# Mutations in a minibinder against 16S rRNA aminocarboxypropyltransferase

The target is 16S rRNA aminocarboxypropyltransferase from Thermoplasma volcanium.

Target sequence: MTGIYYLYLRQDDPKKATMRKLERFGLAKRVDIKGVGLKLVLTPYADIFLSREDAVLYEKYGLCVIEGSWNKIDSIKSLKFRIERRLPALLAANPVNYGKIGILSSVEATAAALYIIGYWDTAYALLSKFSWGLNFIKLNENPLNEYSTADRSEIKKIEESYFG

Starting binder sequence: SEDDELTEMDERDVQKHMSRDPMMQRLKGTKLYDQLFDVMVKLLKAVPKGDDKADDKYRNQLTPLYKEAFEKLR

Predicted complex (target, then binder):
């Protein structure tokens, strides 16, 4: 199984603990900070956008997302992971933040990353565990496809064209 | 040598990645496929060393190769 991992920072709202749900299905695994290693970490604090060129890093080392409340996510702001990337802007489809730009659930962030680097079937499989999940791809189909196939230097321009 | 063994491990990891990627399989046998393979091996070799400049360098080299791949397979 190509590894999908999450760093858990406590999430009291079960509707927001989407990676915990995936773990119960055997689709994700919890790690602590020591277990992150060379996994590709999705964090809003990374300087580098995720792009298709990262696919081989995902295949070898796995993908790690951060699941936790916003105040706990801020506590990791100063941490520097060995491999870290940020997602370009997308619309949330989860019911808590529906239609908001950039406020994705952990499963949406994971699926977006997988889609952008070319692992569409895996992204669909993860999202299918949530009744609202597949609408995330439908809602973001155009920017996701453009992010996935663009020159990595164009990702910022694509983001701006969709979301200002 | 130990460097040769690490390179062989990286080559196997890239081969595994490319064998699982439908786009890469459609390119098999082309010069572009070999170019992608070579740059990916260099990227994997640089990552454990923590050399951010080399990591970024090889990611930048992959970009035009991916662009060419999309154009060829359109």
């Amino acid at each position: 199984m190509t590894g999908i991992y999450y760093l858990y920072l406590r999430q009291d709202d079960p509707k927001k603990a989407t990676m915990r749900k995936l773990e119960r299905f055997g689709l994700a695994k919890r790690v602590d900070i020591k277990g992150v290693g060379l996994k590709l970490v999705l964090t809003p604090y990374a300087d580098i956008f995720l792009s298709r060129e990262d696919a081989v890093l995902y295949e070898k080392y796995g993908l790690c997302v951060i699941e936790g409340s916003w105040n706990k996510i801020d506590s990791i702001k100063s941490l520097k992971f060995r491999i870290e990337r940020r997602l370009p802007a997308l619309l949330a489809a989860n019911p808590v933040n529906y239609g908001k730009i950039g406020i994705l659930s952990s499963v949406e962030a994971t699926a977006a990353a997988l889609y952008i680097i070319g692992y569409w079937d895996t992204a669909y499989a993860l999202l299918s565990k949530f009744s609202w999940g597949l609408n995330f791809i439908k809602l973001n189909e155009n920017p996701l496809n453009e992010y996935s196939t663009a020159d990595r230097s164009e990702i910022k321009k694509i983001e701006e064209s969709y979301f200002g | 040598s130990e460097d040769d063994e690490l390179t062989e491990m990286d080559e196997r990891d890239v081969q595994k990645h490319m064998s699982r990627d439908p786009m890469m399989q459609r390119l098999k046998g082309t010069k572009l496929y070999d170019q992608l393979f070579d740059v990916m091996v260099k990227l994997l070799k640089a990552v454990p060393k923590g050399d951010d400049k080399a990591d970024d360098k090889y990611r930048n080299q992959l970009t035009p190769l991916y662009k060419e791949a999309f154009e060829k397979l359109r």

All structures and mutational effects described here are computed predictions, not measurements.

## 1. G50Q and T63Y

With G50Q and T63Y, predicted affinity falls steeply, and the starting binder remains the working design. Its Thr63, in helix 4, hydrogen-bonds to target Glu53 and rests against Asp151 and Arg152, while its loop residue Gly50 only grazes target Arg82. The mutant cannot be placed reliably. Tyrosine may be too bulky for the threonine site, but the pair does not separate the two effects.

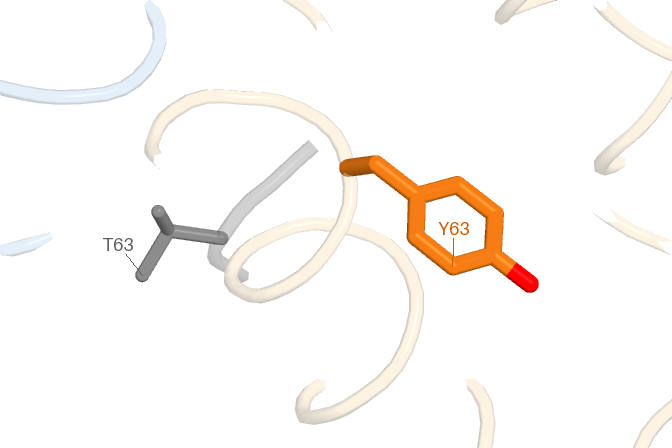
T63Y, with the old binder superposed on the new pose: the old side chain is gray, the new one orange, and no target residue (blue in other close-ups) is near enough to draw. Here and below, any dashes link polar atoms that lie close in one sampled model; a bond that most other predictions lack is treated as absent in the text.

## 2. R59Y

R59Y increases predicted affinity and enters the working design. Binder Arg59, in helix 4, hydrogen-bonds to target Ser51 and pairs with Asp54, but lies near the positive Arg85 and Arg152. Tyrosine instead contacts target Leu57 and Arg85 and hydrogen-bonds to the latter. In this background, the new packing and reduced repulsion may outweigh the lost salt bridge.

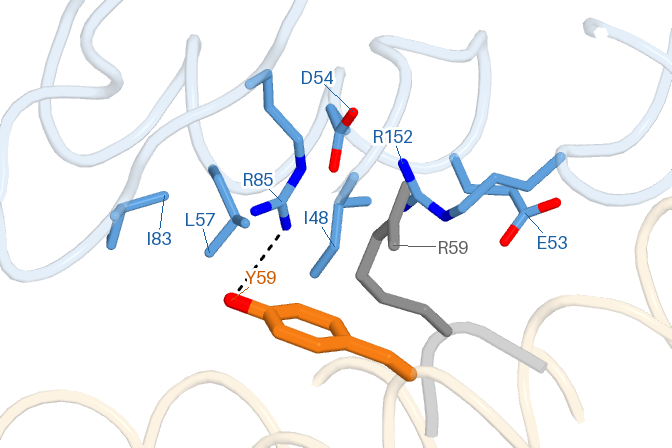
R59Y among target residues including Asp54, Leu57, Arg85 and Arg152.

## 3. R20A

R20A leaves predicted affinity about the same and is not kept. Alanine removes the salt bridge from binder helix 1 to target Glu59 and makes no lasting contact of its own. The ion pair apparently contributes little, as is common when water competes for both charges.

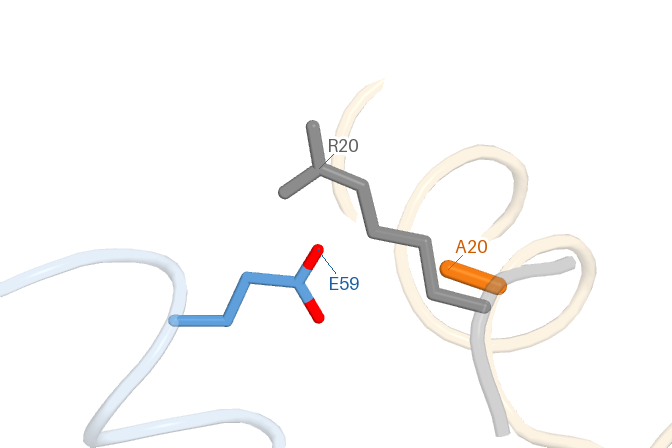
R20A beside target Glu59.

## 4. M23Q and G50D

The mutant carrying M23Q and G50D ranks far worse and is discarded. Both binder positions go from marginal contact to a polar interaction: Gln23, in helix 2, hydrogen-bonds to target Arg52, and Asp50 pairs with target Arg82. Elsewhere, binder Met40, Val47 and Asp52 lose their respective contacts with target Val56, Ile83 and Arg82. New polar bonds evidently do not guarantee a net gain.

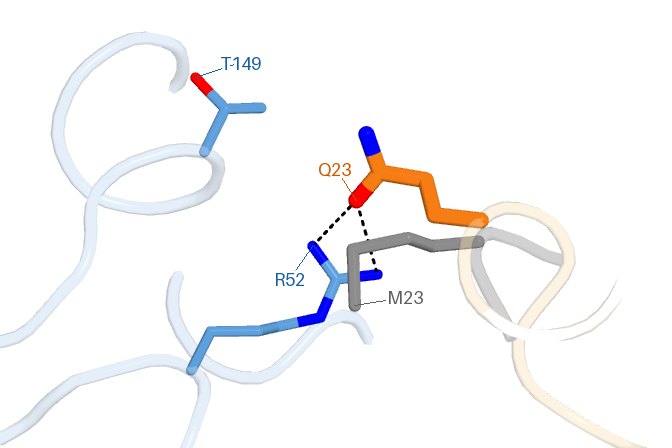
M23Q near target Arg52 and Thr149.

## 5. G50D

Alone, G50D has a neutral predicted effect and is not retained. Binder Asp50 again pairs with target Arg82 as binder Asp52 lets go, exchanging one salt bridge for another. This points to M23Q as the source of the preceding fall. Since Met23 scarcely meets the target, its role may be to support the packing of the binder's own helices.

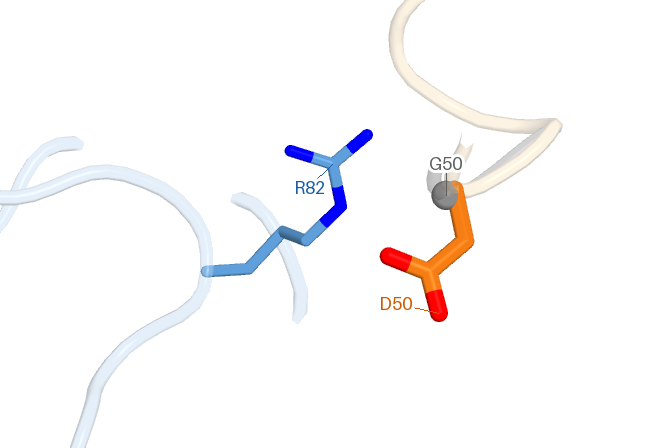
G50D next to target Arg82.

## 6. L43M

Predicted affinity holds steady with L43M, so leucine stays. Either side chain reaches from binder helix 3 to target Leu57. They are similar in size and both nonpolar, and this contact seems indifferent to whether the chain is branched.

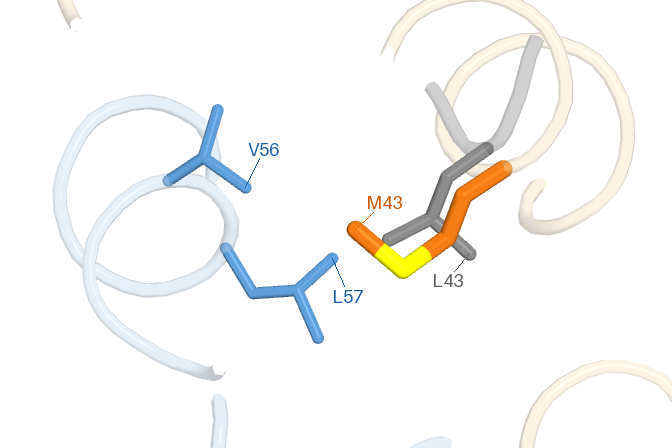
L43M with target Val56 and Leu57.

## 7. H17W and D55M

Together, H17W and D55M rank level with the working design and are not adopted. In binder helix 1, tryptophan covers target Ala55, Val56 and Glu59 as histidine does, and adds a hydrogen bond to Tyr119. In helix 4, Met55 gives up a salt bridge to target Arg82 and only brushes Ile83. A larger ring appears to fit at position 17, although a gain and a loss could be cancelling.

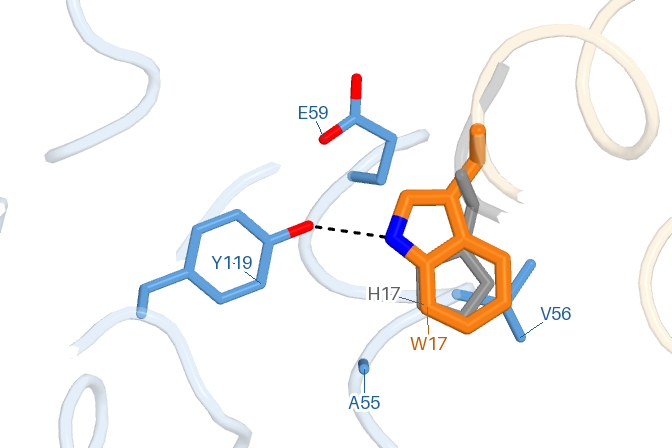
H17W with target Ala55, Val56, Glu59 and Tyr119.

## 8. T63I

T63I decreases predicted affinity sharply and is rejected. Isoleucine shares threonine's branching but lacks the hydroxyl that bonds to target Glu53. The binder is modelled in a different pose, with Ile63 against target Asn135, Lys138 and Leu139. A nonpolar group probably suits the acidic site between target Glu53 and Asp151 poorly.

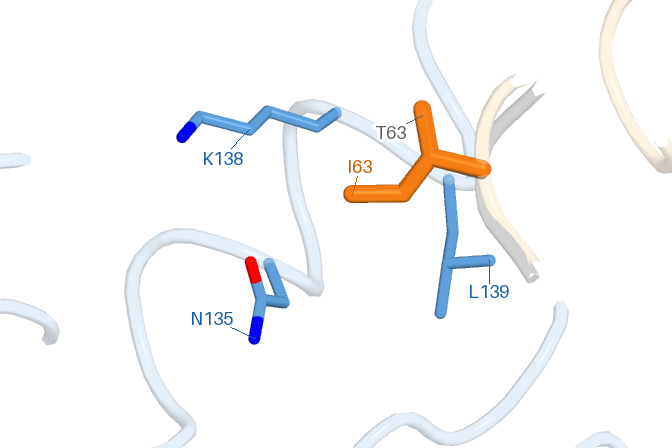
T63I near target Asn135, Lys138 and Leu139, with the old binder superposed on the new pose.

## 9. Y66N

The predicted effect of Y66N is strongly negative, and tyrosine stays. Binder Tyr66, in helix 4, lies against target Arg52 and Glu53, whereas the mutant has no dependable placement. Asparagine is polar but much smaller, and presumably cannot replace the broad surface of the ring.

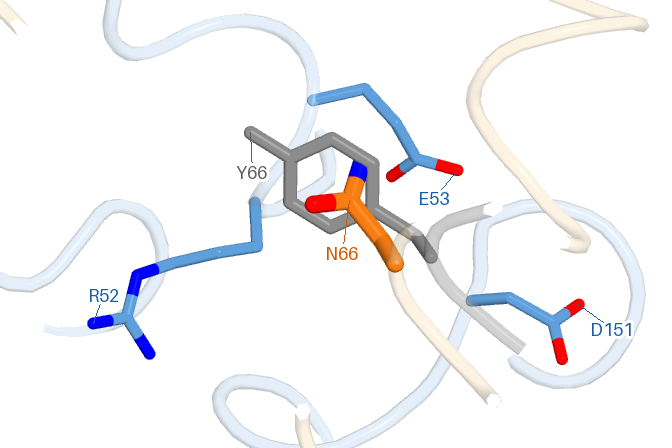
Y66N with target Arg52, Glu53 and Asp151.

## 10. M40L and F70Y

Combining M40L and F70Y makes little difference to predicted affinity, and neither is kept. In binder helix 3, Leu40 preserves methionine's contact with target Val56. In helix 4, Tyr70 still rests on target Thr149 and Ala150 but leaves Arg52. These conservative mutations retain most of the local packing, which may explain the tolerance.

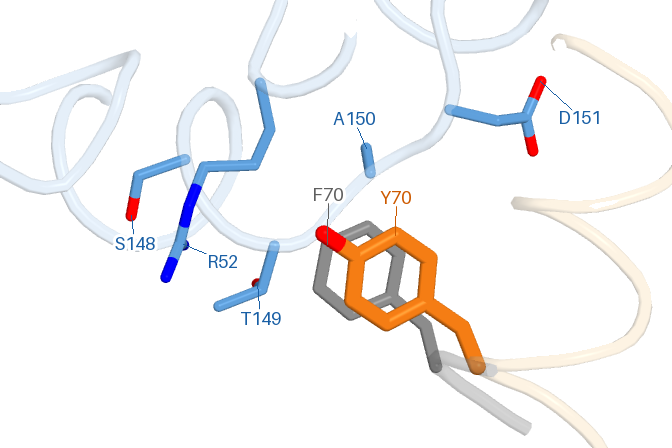
F70Y beside target Arg52 and the stretch from Ser148 to Asp151.

## 11. T63K

Predicted affinity probably falls with T63K, which is set aside. Binder Lys63 touches target Arg152, losing threonine's hydrogen bond to Glu53 and its packing against Asp151. Although acidic partners are nearby, lysine forms no salt bridge, and its long, positive side chain may be ill suited to a place beside arginine.

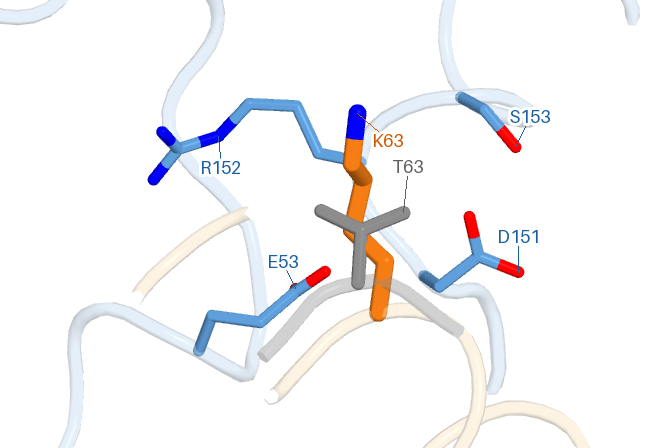
T63K among target Glu53, Asp151, Arg152 and Ser153.

## 12. Y59E and T63N

The mutant with Y59E and T63N ranks about the same, leaving the working design unchanged. Binder Glu59 trades tyrosine's packing and hydrogen bond for a salt bridge to target Arg85. Binder Asn63 keeps the hydrogen bond to target Glu53 and adds one to Asp151. A small neutral amide seems able to stand in for threonine, though compensation between the mutations is possible.

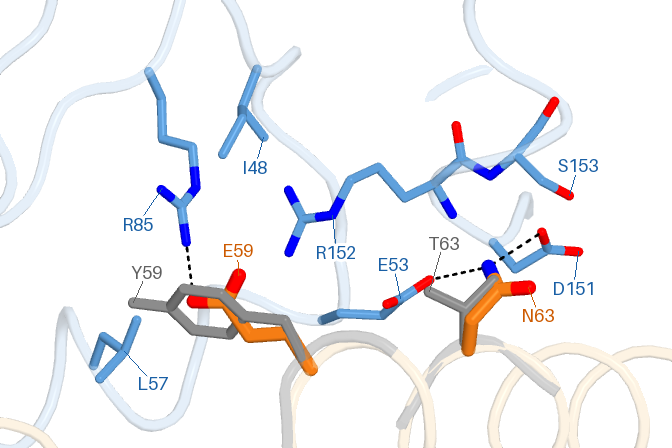
T63N and Y59E with target residues including Glu53, Leu57, Arg85 and Asp151.

## 13. D10L and H17F

With D10L and H17F, predicted affinity rises, and both helix 1 mutations join the working design. Binder Leu10 gives up aspartate's salt bridge to target Lys60 and hardly reaches that residue. Binder Phe17 covers the same target Ala55, Val56 and Glu59 as histidine. A more hydrophobic ring plausibly suits this largely nonpolar patch, but neither mutation can be credited alone.

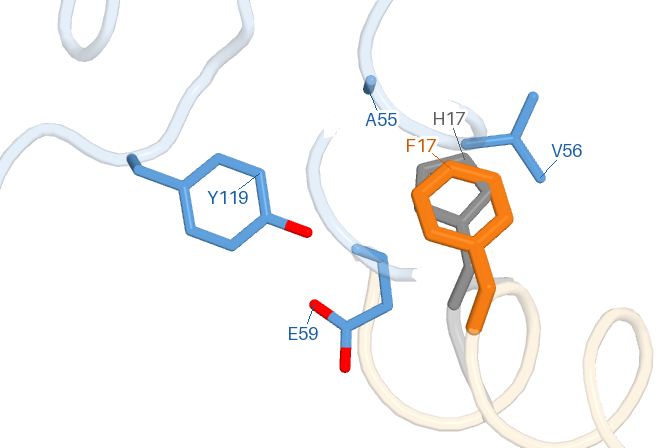
H17F with target Ala55, Val56, Glu59 and Tyr119.

## 14. T63Q

T63Q has no appreciable predicted effect, and threonine is retained. Binder Gln63 hydrogen-bonds to target Asp151 instead of Glu53 and lies against Asp151 and Ser153. The site thus appears to accept some extra length if the side chain is neutral and bonds to one of these acidic residues.

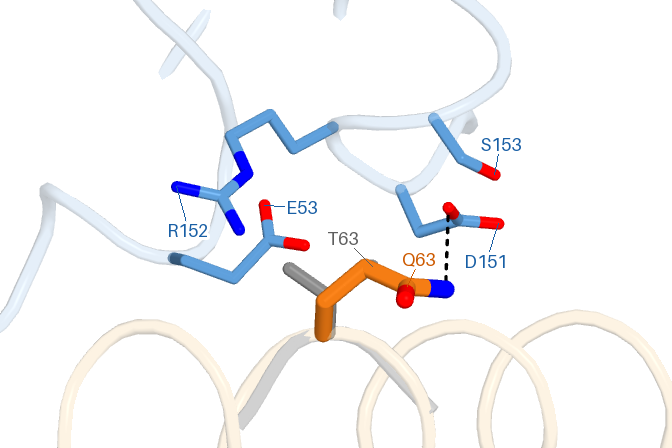
T63Q among target Glu53, Asp151, Arg152 and Ser153.

## 15. F70S

Predicted affinity is essentially unchanged by F70S, which is not carried forward. Binder Phe70 contacts target Arg52, Thr149 and Ala150, whereas serine hydrogen-bonds to the Thr149 backbone. Binder Asp21 also regains a salt bridge to target Arg52. Either these polar contacts compensate, or the ring contributes little.

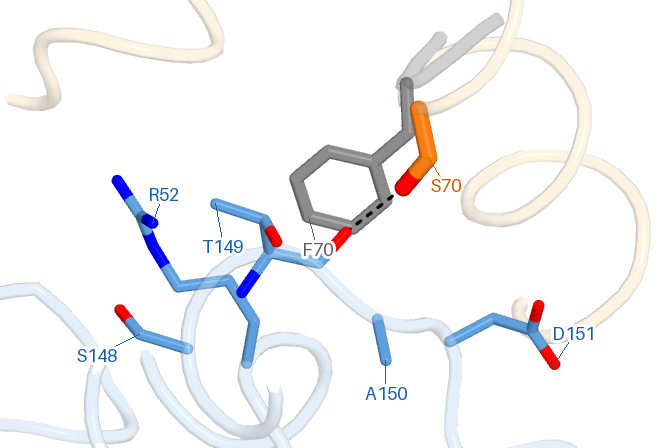
F70S near target residues including Arg52, Thr149 and Ala150.

## 16. Y66F

Y66F ranks far worse and is dropped. Phenylalanine retains the ring that binder Tyr66 sets against target Arg52 and Glu53, yet no trustworthy arrangement of the complex emerges. Taken with Y66N, this suggests that the position needs both ring and hydroxyl. The modelled contacts do not explain the hydroxyl's importance.

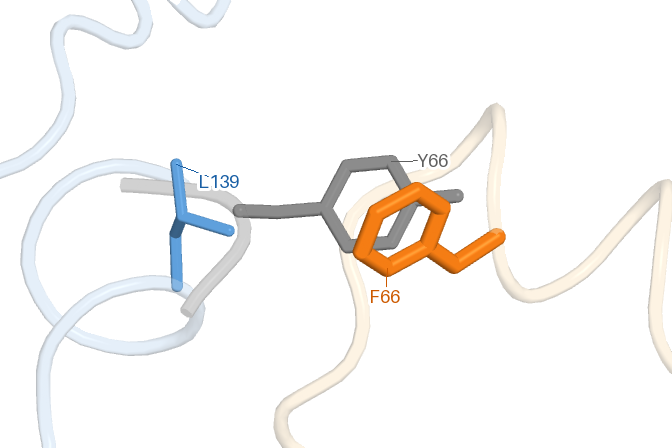
Y66F near target Leu139, with the old binder superposed on the new pose.

## 17. G50E

The predicted effect of G50E is neutral, and glycine stays. Like glycine, glutamate in this binder loop only skims target Arg82. As with G50D, extra negative charge brings no benefit, perhaps because binder Asp52 and Asp55 already offer that arginine partners.

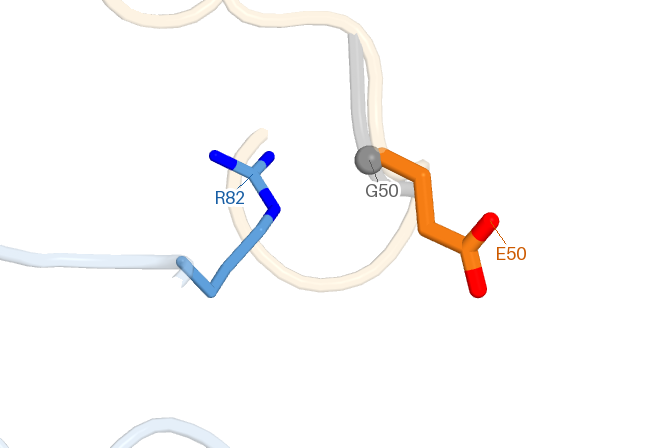
G50E beside target Arg82.

## 18. Y59R

Y59R increases predicted affinity slightly, returning the starting arginine to the working design. Binder Tyr59 now lies against target Leu57 and Arg85 without its earlier hydrogen bond. Arginine contacts target Ile48 and Arg152 instead, despite the like charges of Arg85 and Arg152. Since the opposite mutation ranks better in an earlier background, the preference seems to depend on context, and the contacts do not fully explain it.

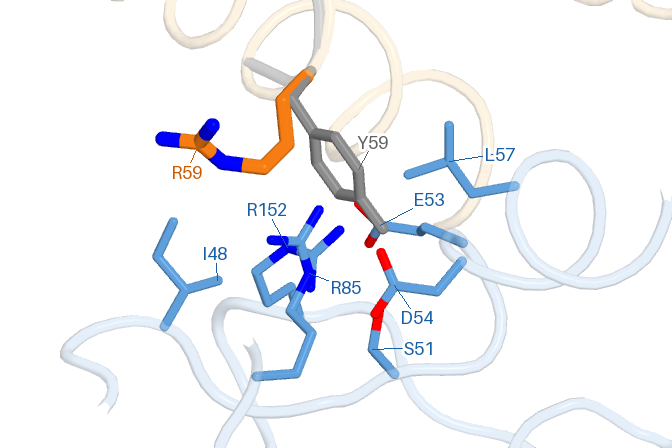
Y59R among target residues including Ile48, Leu57, Arg85 and Arg152.

## 19. L10E and L43V

Pairing L10E with L43V leaves predicted affinity much as it is, and neither is adopted. Binder Glu10, like leucine, scarcely meets target Lys60 and forms no salt bridge. The shorter binder Val43 nearly loses target Leu57, while binder Leu44 and Val47 gain contacts with target Val56 and Leu38, respectively. Neighbors on helix 3 may make up for the smaller side chain.

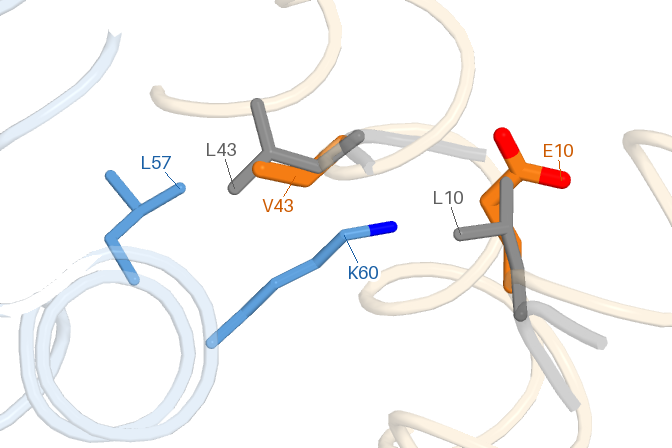
L43V and L10E with target Leu57 and Lys60.

## What the target favors

The best design overall is mutant 18, which differs from the start only by D10L and H17F and ranks far better than it, with a confidently predicted interface.

Final binder sequence: SEDDELTEMLERDVQKFMSRDPMMQRLKGTKLYDQLFDVMVKLLKAVPKGDDKADDKYRNQLTPLYKEAFEKLR

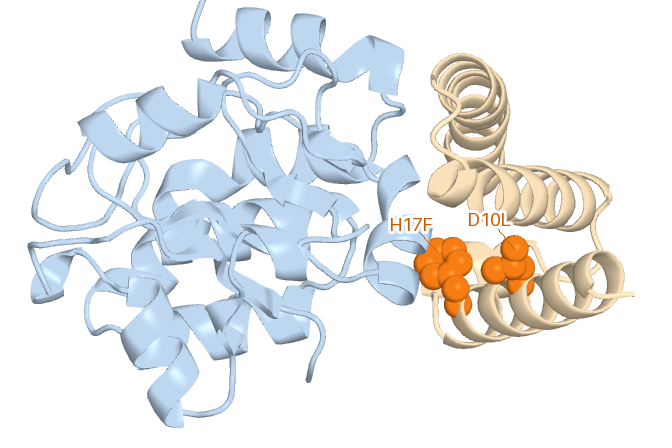
The final complex, with the target pale blue, the binder pale orange and the side chains that differ from the start as orange spheres.

The predictions are most demanding on binder helix 4. They favor tyrosine at 66, against target Arg52 and Glu53, and a neutral hydrogen-bonding residue at 63, beside target Glu53 and Asp151. Threonine and glutamine both serve at 63, as does asparagine alongside Y59E.

On binder helix 1, they favor Phe17 over target Ala55, Val56 and Glu59, together with Leu10, although glutamate at 10 is tolerated alongside L43V. Binder Met40, Leu43, Leu44 and Val47 supply nonpolar packing along target Val56, Leu57, Lys60 and Tyr61, with room for conservative changes at 40 and 43. Binder position 59 accepts varied chemistry according to context, 70 does not need a ring, and salt bridges from 20 or 50 add little to predicted affinity.

The predictions argue against isoleucine and probably lysine at binder position 63, against T63Y combined with G50Q, and against asparagine or phenylalanine at 66. They also favor keeping Met23, even though it lies at the very edge of the interface.